The target was a CHRD domain-containing protein from Phanerochaete carnosa.

Target sequence: MSHTAEGTIRAQGPNRFVANFIMPNGQLRSFVASIDPPTDNITTSTATLTWSDDNQLNGQDRYSGTLGADVTITLVRGPTMKGTLQEPVDPTQAIVGNGYWIIS

Starting nanobody, numbered sequentially along the chain: QLQLVESGGGLVQPGGSLRLSCEASGSVSSIVLIAWYRQAPGKQRELVAWINSDGRTKYADSVKGRFTISRDNAKNTVYLQMNSLRPEDTAIYYCAAITEYYDLFRIHWGKGTPVTVSS

All structures and binding outcomes here were predicted, and none was measured.

## Variant 1

Binder glutamate 100 was changed to asparagine and phenylalanine 105 to methionine, both in CDR3. Glu100 had formed a salt bridge with target Arg10 and a hydrogen bond with Thr8, while Phe105 had covered a target patch of Gly7, Thr8, Asn20, Phe21 and Leu28. Predicted affinity fell sharply, and the starting design remained the running best. The complex could not be modelled reliably, so loss of the charge, the ring or both may have been responsible.

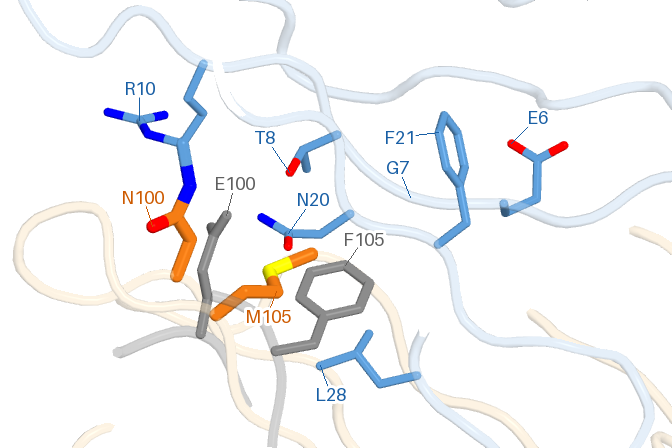
Phenylalanine 105 to methionine and glutamate 100 to asparagine (old side chains gray, new orange), with target residues including Arg10 and Phe21 in blue. Dashes in these pictures mark polar contacts in a single prediction; some don't hold up in repeat predictions, and the text doesn't count them.

## Variant 2

The swaps were tryptophan 50 to lysine and arginine 56 to asparagine in CDR2, plus phenylalanine 105 to asparagine over the patch. Trp50 had rested against target Glu6, and Arg56 had paired with Glu6 and hydrogen-bonded to Thr46. The predicted effect was strongly negative, and none was kept. No dependable binding arrangement emerged, plausibly because aromatic surface and a charge pair were removed together.

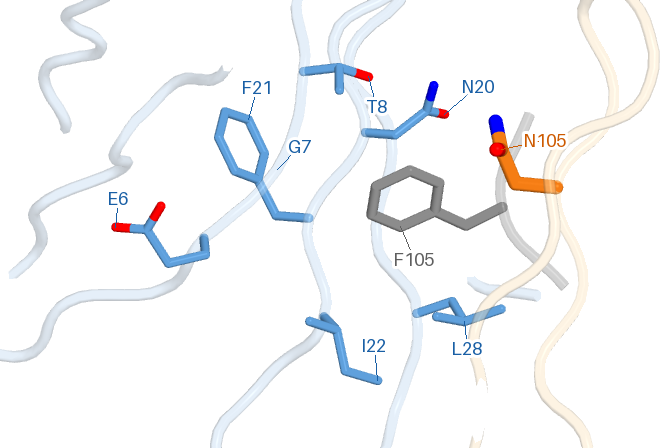
Phenylalanine 105 to asparagine, superimposed on the earlier design's pose, near target Asn20, Phe21 and Leu28.

## Variant 3

This variant combined isoleucine 34 to methionine in CDR1 with phenylalanine 105 to tryptophan and arginine 106 to histidine in CDR3. Phe105 had occupied the patch, Arg106 had grazed target Leu28, and Ile34 had made no lasting contact. Predicted binding was stronger, and this became the running best.

Trp105 kept the patch contacts, reached target Ile22 and made a backbone hydrogen bond to Asn20, while Met34 and His106 added no contacts. Binder Lys58 traded a hydrogen bond to target Thr4 for contact with Glu6, Arg56 lost its salt bridge, and Glu100 lost its bond to target Thr8. The larger ring was the likeliest source of the gain, although it was not tested alone.

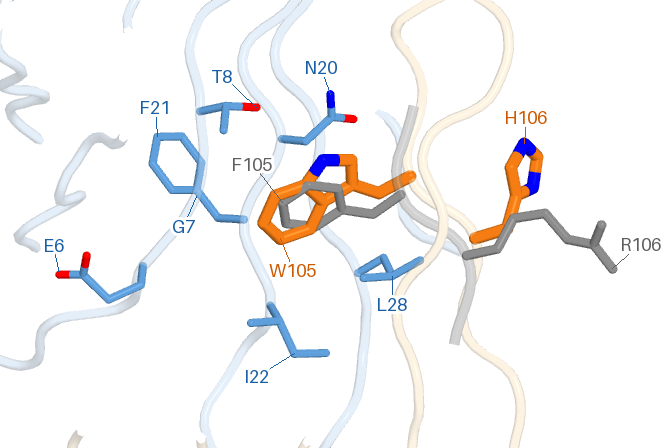
Phenylalanine 105 to tryptophan and arginine 106 to histidine, near target Asn20, Ile22 and Leu28.

## Variant 4

Tryptophan 50, which lay against target Glu6, was changed to tyrosine, and glutamate 100, the partner of target Arg10, to glutamine. Predicted affinity fell, leaving variant 3 in place. Tyr50 still met Glu6, but neutral Gln100 could only lean on Arg10. The missing charge pair was a plausible cause, even though binder Asp103 formed its own salt bridge to Arg10.

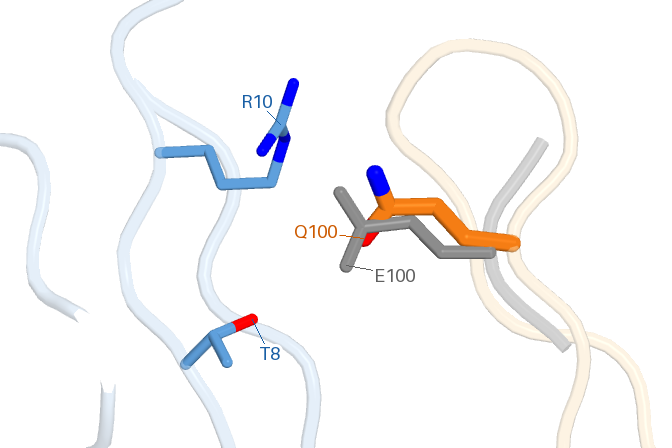
Glutamate 100 to glutamine, beside target Thr8 and Arg10.

## Variant 5

The swaps were serine 53 to glycine in CDR2 and aspartate 103 to alanine in CDR3. Ser53 had no stable target partner, whereas Asp103 had touched target Val18 and made a backbone hydrogen bond to Asn20. The pair was predicted to boost binding and was carried forward. Ala103 retained those interactions and added contact with target Gln12, to which binder Tyr102 gained a backbone hydrogen bond. A small, uncharged side chain may have let the loop settle against the target strands, though Gly53 could also have contributed.

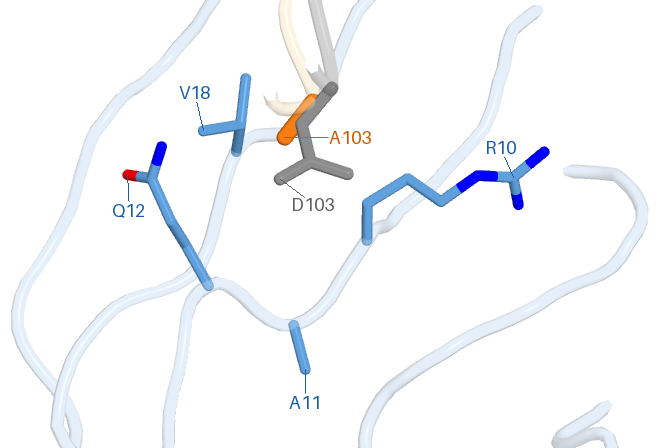
Aspartate 103 to alanine, near target Arg10, Gln12 and Val18.

## Variant 6

In CDR3, leucine 104 was changed to methionine and tryptophan 105 to asparagine. Leu104 had brushed target Val18, Asn20, Ser30 and Ile102, and Trp105 had spanned the patch. Predicted binding was far weaker than for variant 5, which was retained. Met104 rested on Val18. Asn105 kept the backbone bond but lost target Gly7, Thr8 and Ile22, and binder Ile107 loosened from target Leu28. The backbone bond alone apparently could not make up for the ring.

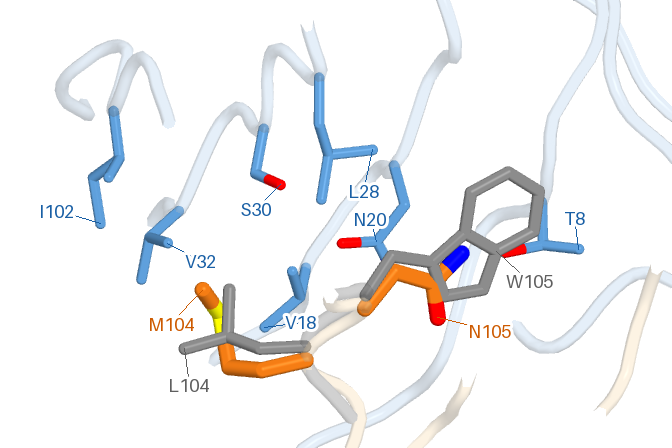
Tryptophan 105 to asparagine and leucine 104 to methionine, near target Val18, Asn20 and Leu28.

## Variant 7

Lysine 58 to glutamine in CDR2 was paired with leucine 104 to isoleucine. Lys58 had lain against target Glu6, and Leu104 had made only glancing contacts. Predicted affinity rose, and both swaps entered the running best.

Gln58 made no persistent contact, while Ile104 settled onto target Val18. Binder Leu33 gained target Ile22. In the framework, Leu47 gained target Gly26, and Tyr37 left target Ile22 and Asn25, moving its hydrogen bond from the backbone of Met23 to that of Gly26. Isoleucine's preference for extended backbones may have suited the neighbouring target strands, but its contribution was not isolated here.

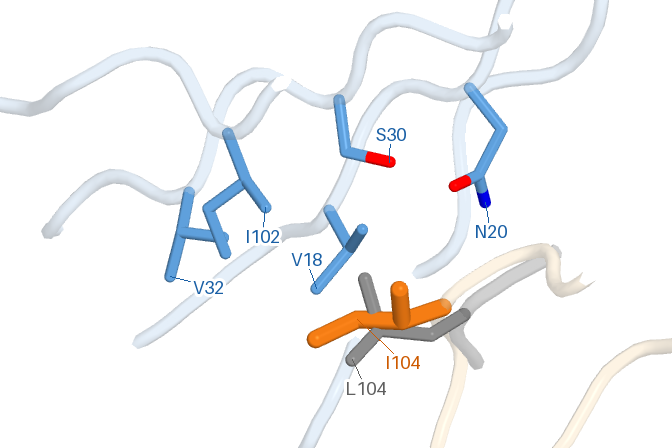
Leucine 104 to isoleucine, near target Val18, Asn20 and Val32.

## Variant 8

The swaps were leucine 33 to methionine in CDR1, glutamine 58 to lysine, and tyrosine 101 to isoleucine in CDR3. Only Leu33 had touched the target consistently, at Ile22. Predicted affinity was essentially unchanged, so variant 7 stayed. Met33 preserved that contact, Lys58 and Ile101 found no steady partner, and binder Trp105 lost Ile22 at no evident net cost.

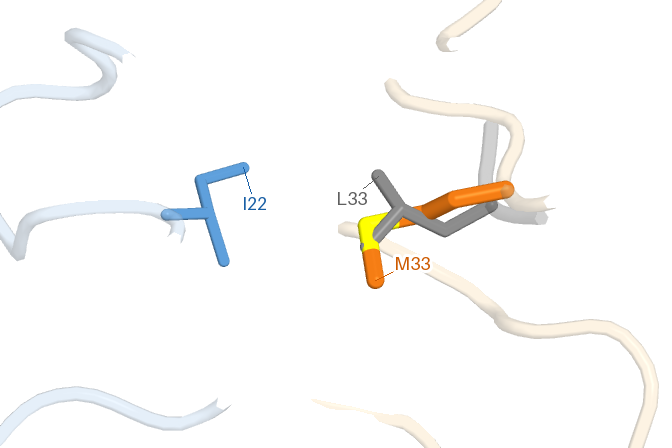
Leucine 33 to methionine, beside target Ile22.

## Variant 9

Within CDR1, valine 28, which had no regular target contact, was changed to threonine, and leucine 33, on target Ile22, to methionine. The predicted effect was roughly neutral, and neither was adopted. Thr28 remained unengaged, and Met33 again met Ile22 as Trp105 lost it. Methionine seemed an adequate hydrophobic substitute for leucine.

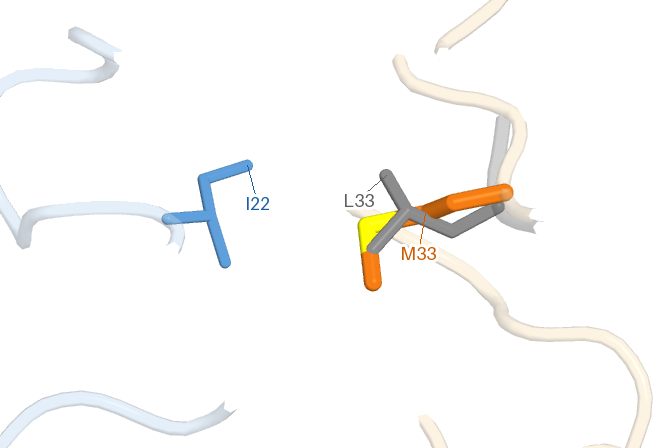
Leucine 33 to methionine, with target Ile22.

## Variant 10

Valine 28 to threonine and tyrosine 101 to isoleucine altered binder positions that lacked stable target contacts. Predicted binding stayed about level with the running best, which was kept. Neither new residue engaged the target, probably explaining the tolerance.

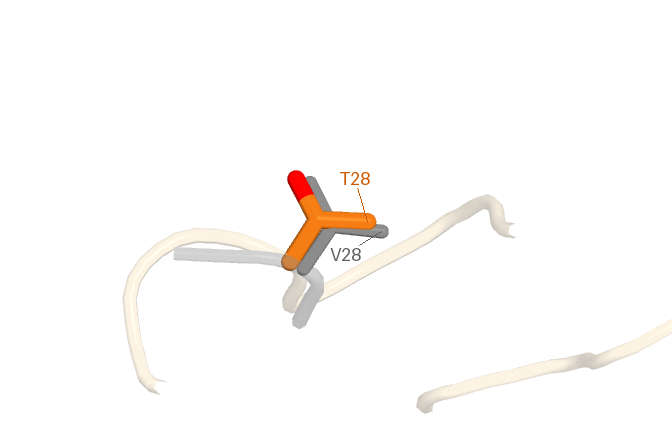
Valine 28 to threonine, with no target residue near enough to draw.

## Variant 11

Leucine 33, against target Ile22, was changed to methionine, and the unengaged glutamine 58 to lysine. Predicted affinity hardly moved, and variant 7 remained. Met33 held Ile22 while Trp105 lost it, and Lys58 now formed a salt bridge with target Glu6. That bridge, absent in variant 8, brought no apparent benefit. Tolerance of the restored lysine suggested that variant 7 owed more to Ile104 than to Gln58.

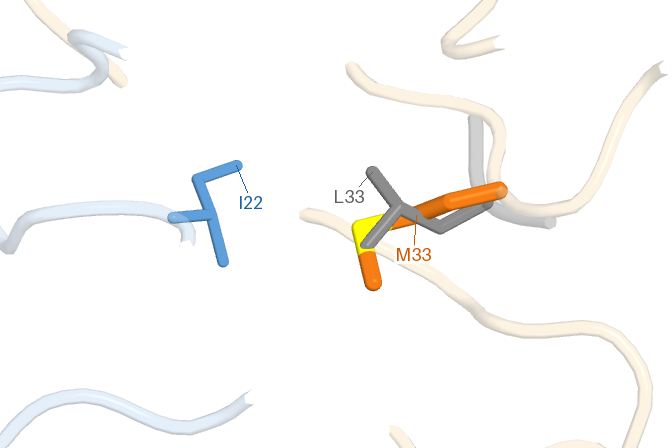
Leucine 33 to methionine, next to target Ile22.

## Variant 12

The swaps were leucine 33 to proline and, in CDR3, isoleucine 98 to leucine. The old residues had contacted target Ile22 and Leu28, respectively. Together the swaps were predicted to diminish binding, and they were dropped. Leu98 kept Leu28 and binder Ile104 gained target Val32, but Pro33 lost Ile22. That loss or proline's backbone constraint could have been responsible, although an effect of Leu98 was not excluded.

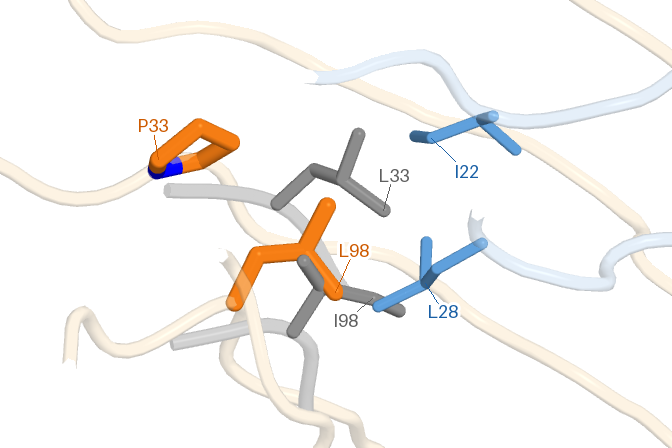
Isoleucine 98 to leucine and leucine 33 to proline, with target Ile22 and Leu28.

## Variant 13

CDR3 received glutamate 100 to tryptophan, isoleucine 104 to glutamine and isoleucine 107 to methionine. Glu100 had paired with target Arg10, Ile104 had sat on Val18, and Ile107 had skimmed Leu28. Predicted affinity fell steeply, and the running best stood. The binder could not be placed with confidence. Removing the charge pair and putting a polar group beside Val18 were both possible causes.

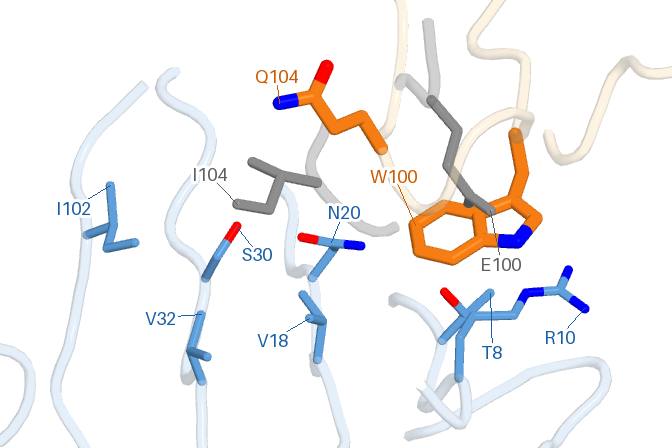
Glutamate 100 to tryptophan and isoleucine 104 to glutamine, near target Arg10 and Val18.

## Variant 14

Binder tyrosine 102, whose backbone bonded to target Gln12, was changed to histidine, and the patch-covering tryptophan 105 to tyrosine. Predicted binding was much weaker, and both were discarded. His102 only grazed Gln12, and Tyr105 retained only target Asn20. Binder Tyr37 lost its bond to target Gly26, Leu47 shifted from Gly26 to Pro24, and Trp50 lost target Ile22. Since phenylalanine had covered most of the patch, tyrosine's hydroxyl may have fitted poorly, though the lost Gln12 bond could also have mattered.

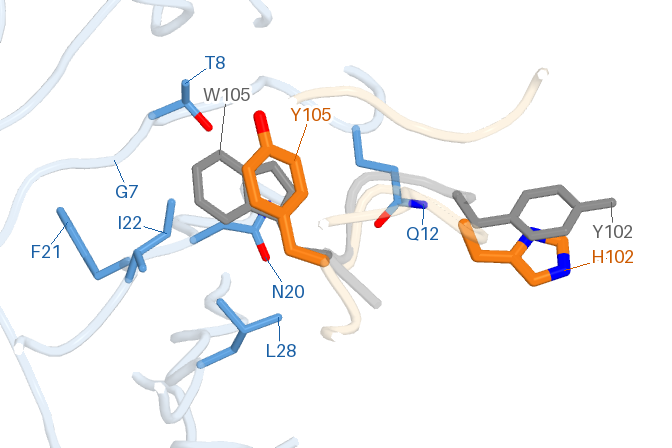
Tryptophan 105 to tyrosine and tyrosine 102 to histidine, near target Gln12, Asn20 and Phe21.

## Variant 15

The swaps were arginine 56 to asparagine, glutamate 100 to tryptophan and histidine 106 to tyrosine. In the running best, Arg56 and Glu100 formed salt bridges with target Glu6 and Arg10, and His106 lightly touched Leu28. The predicted effect was strongly negative, so none was retained. Asn56 met target Thr46, Trp100 scarcely reached Arg10, and Tyr106 touched target Ser104. The framework again shifted from target Gly26 toward Pro24. Losing the salt bridges probably outweighed the new contacts.

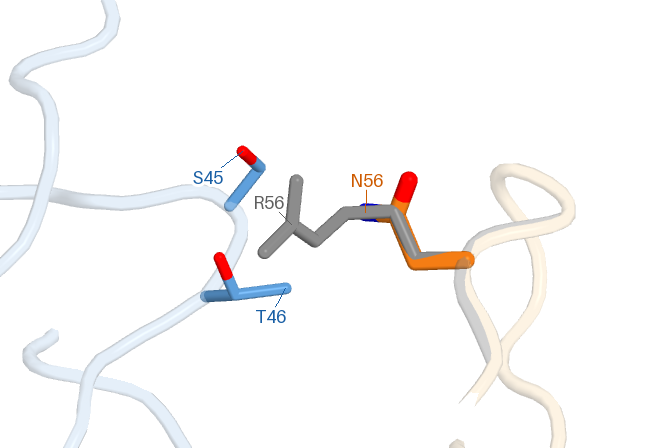
Arginine 56 to asparagine, with the old binder superimposed on the new pose, near target Ser45 and Thr46.

## Variant 16

Tryptophan 50 was changed to tyrosine and tyrosine 102 to tryptophan. Trp50 had contacted target Glu6 and Ile22, and Tyr102 had bonded to Gln12. Predicted binding was comparable, and the running best was unchanged. Tyr50 kept only Ile22, and Trp102 preserved the backbone bond. Tolerance of Tyr50 here pointed to Gln100 as the likelier liability in variant 4.

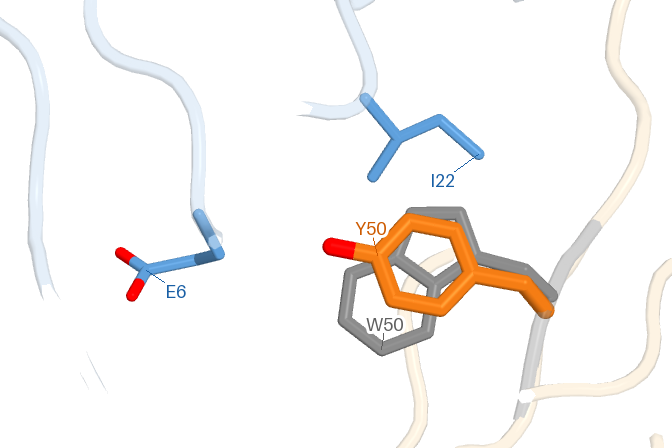
Tryptophan 50 to tyrosine, with target Glu6 and Ile22.

## Final design and target preferences

Variant 7 was the best overall, with far stronger predicted binding than the start. It carried the new residues Met34, Gly53, Gln58, Ala103, Ile104, Trp105 and His106, and its interface was modelled with confidence.

Final sequence: QLQLVESGGGLVQPGGSLRLSCEASGSVSSIVLMAWYRQAPGKQRELVAWINGDGRTQYADSVKGRFTISRDNAKNTVYLQMNSLRPEDTAIYYCAAITEYYAIWHIHWGKGTPVTVSS

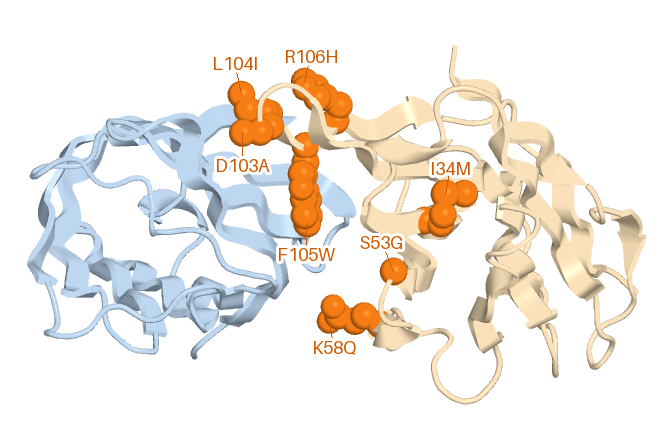
The final complex, with the target pale blue, the binder pale orange and side chains differing from the start as orange spheres.

The predictions favored a binder that laid CDR3 against the target's strands, with tryptophan at 105 covering target Gly7, Thr8, Asn20, Phe21, Ile22 and Leu28. They also favored small, neutral Ala103 and branched, hydrophobic Ile104 by target Val18, with backbone hydrogen bonds to Gln12 and Asn20. An acid at binder position 100 suited target Arg10, and, less certainly, arginine at 56 suited Glu6. Hydrophobic or aromatic side chains at binder positions 33 and 50 covered target Ile22, Ile98 met Leu28, and framework Tyr37 and Leu47 held the target loop at Gly26.

Binder positions 28, 58 and 101 tolerated the alternatives tried in the final design, and 102 accepted tryptophan. Although swaps always came in combination, the predictions argued against methionine, asparagine or tyrosine at 105, removal of the charge at 100 and, more tentatively, proline at 33 or glutamine at 104.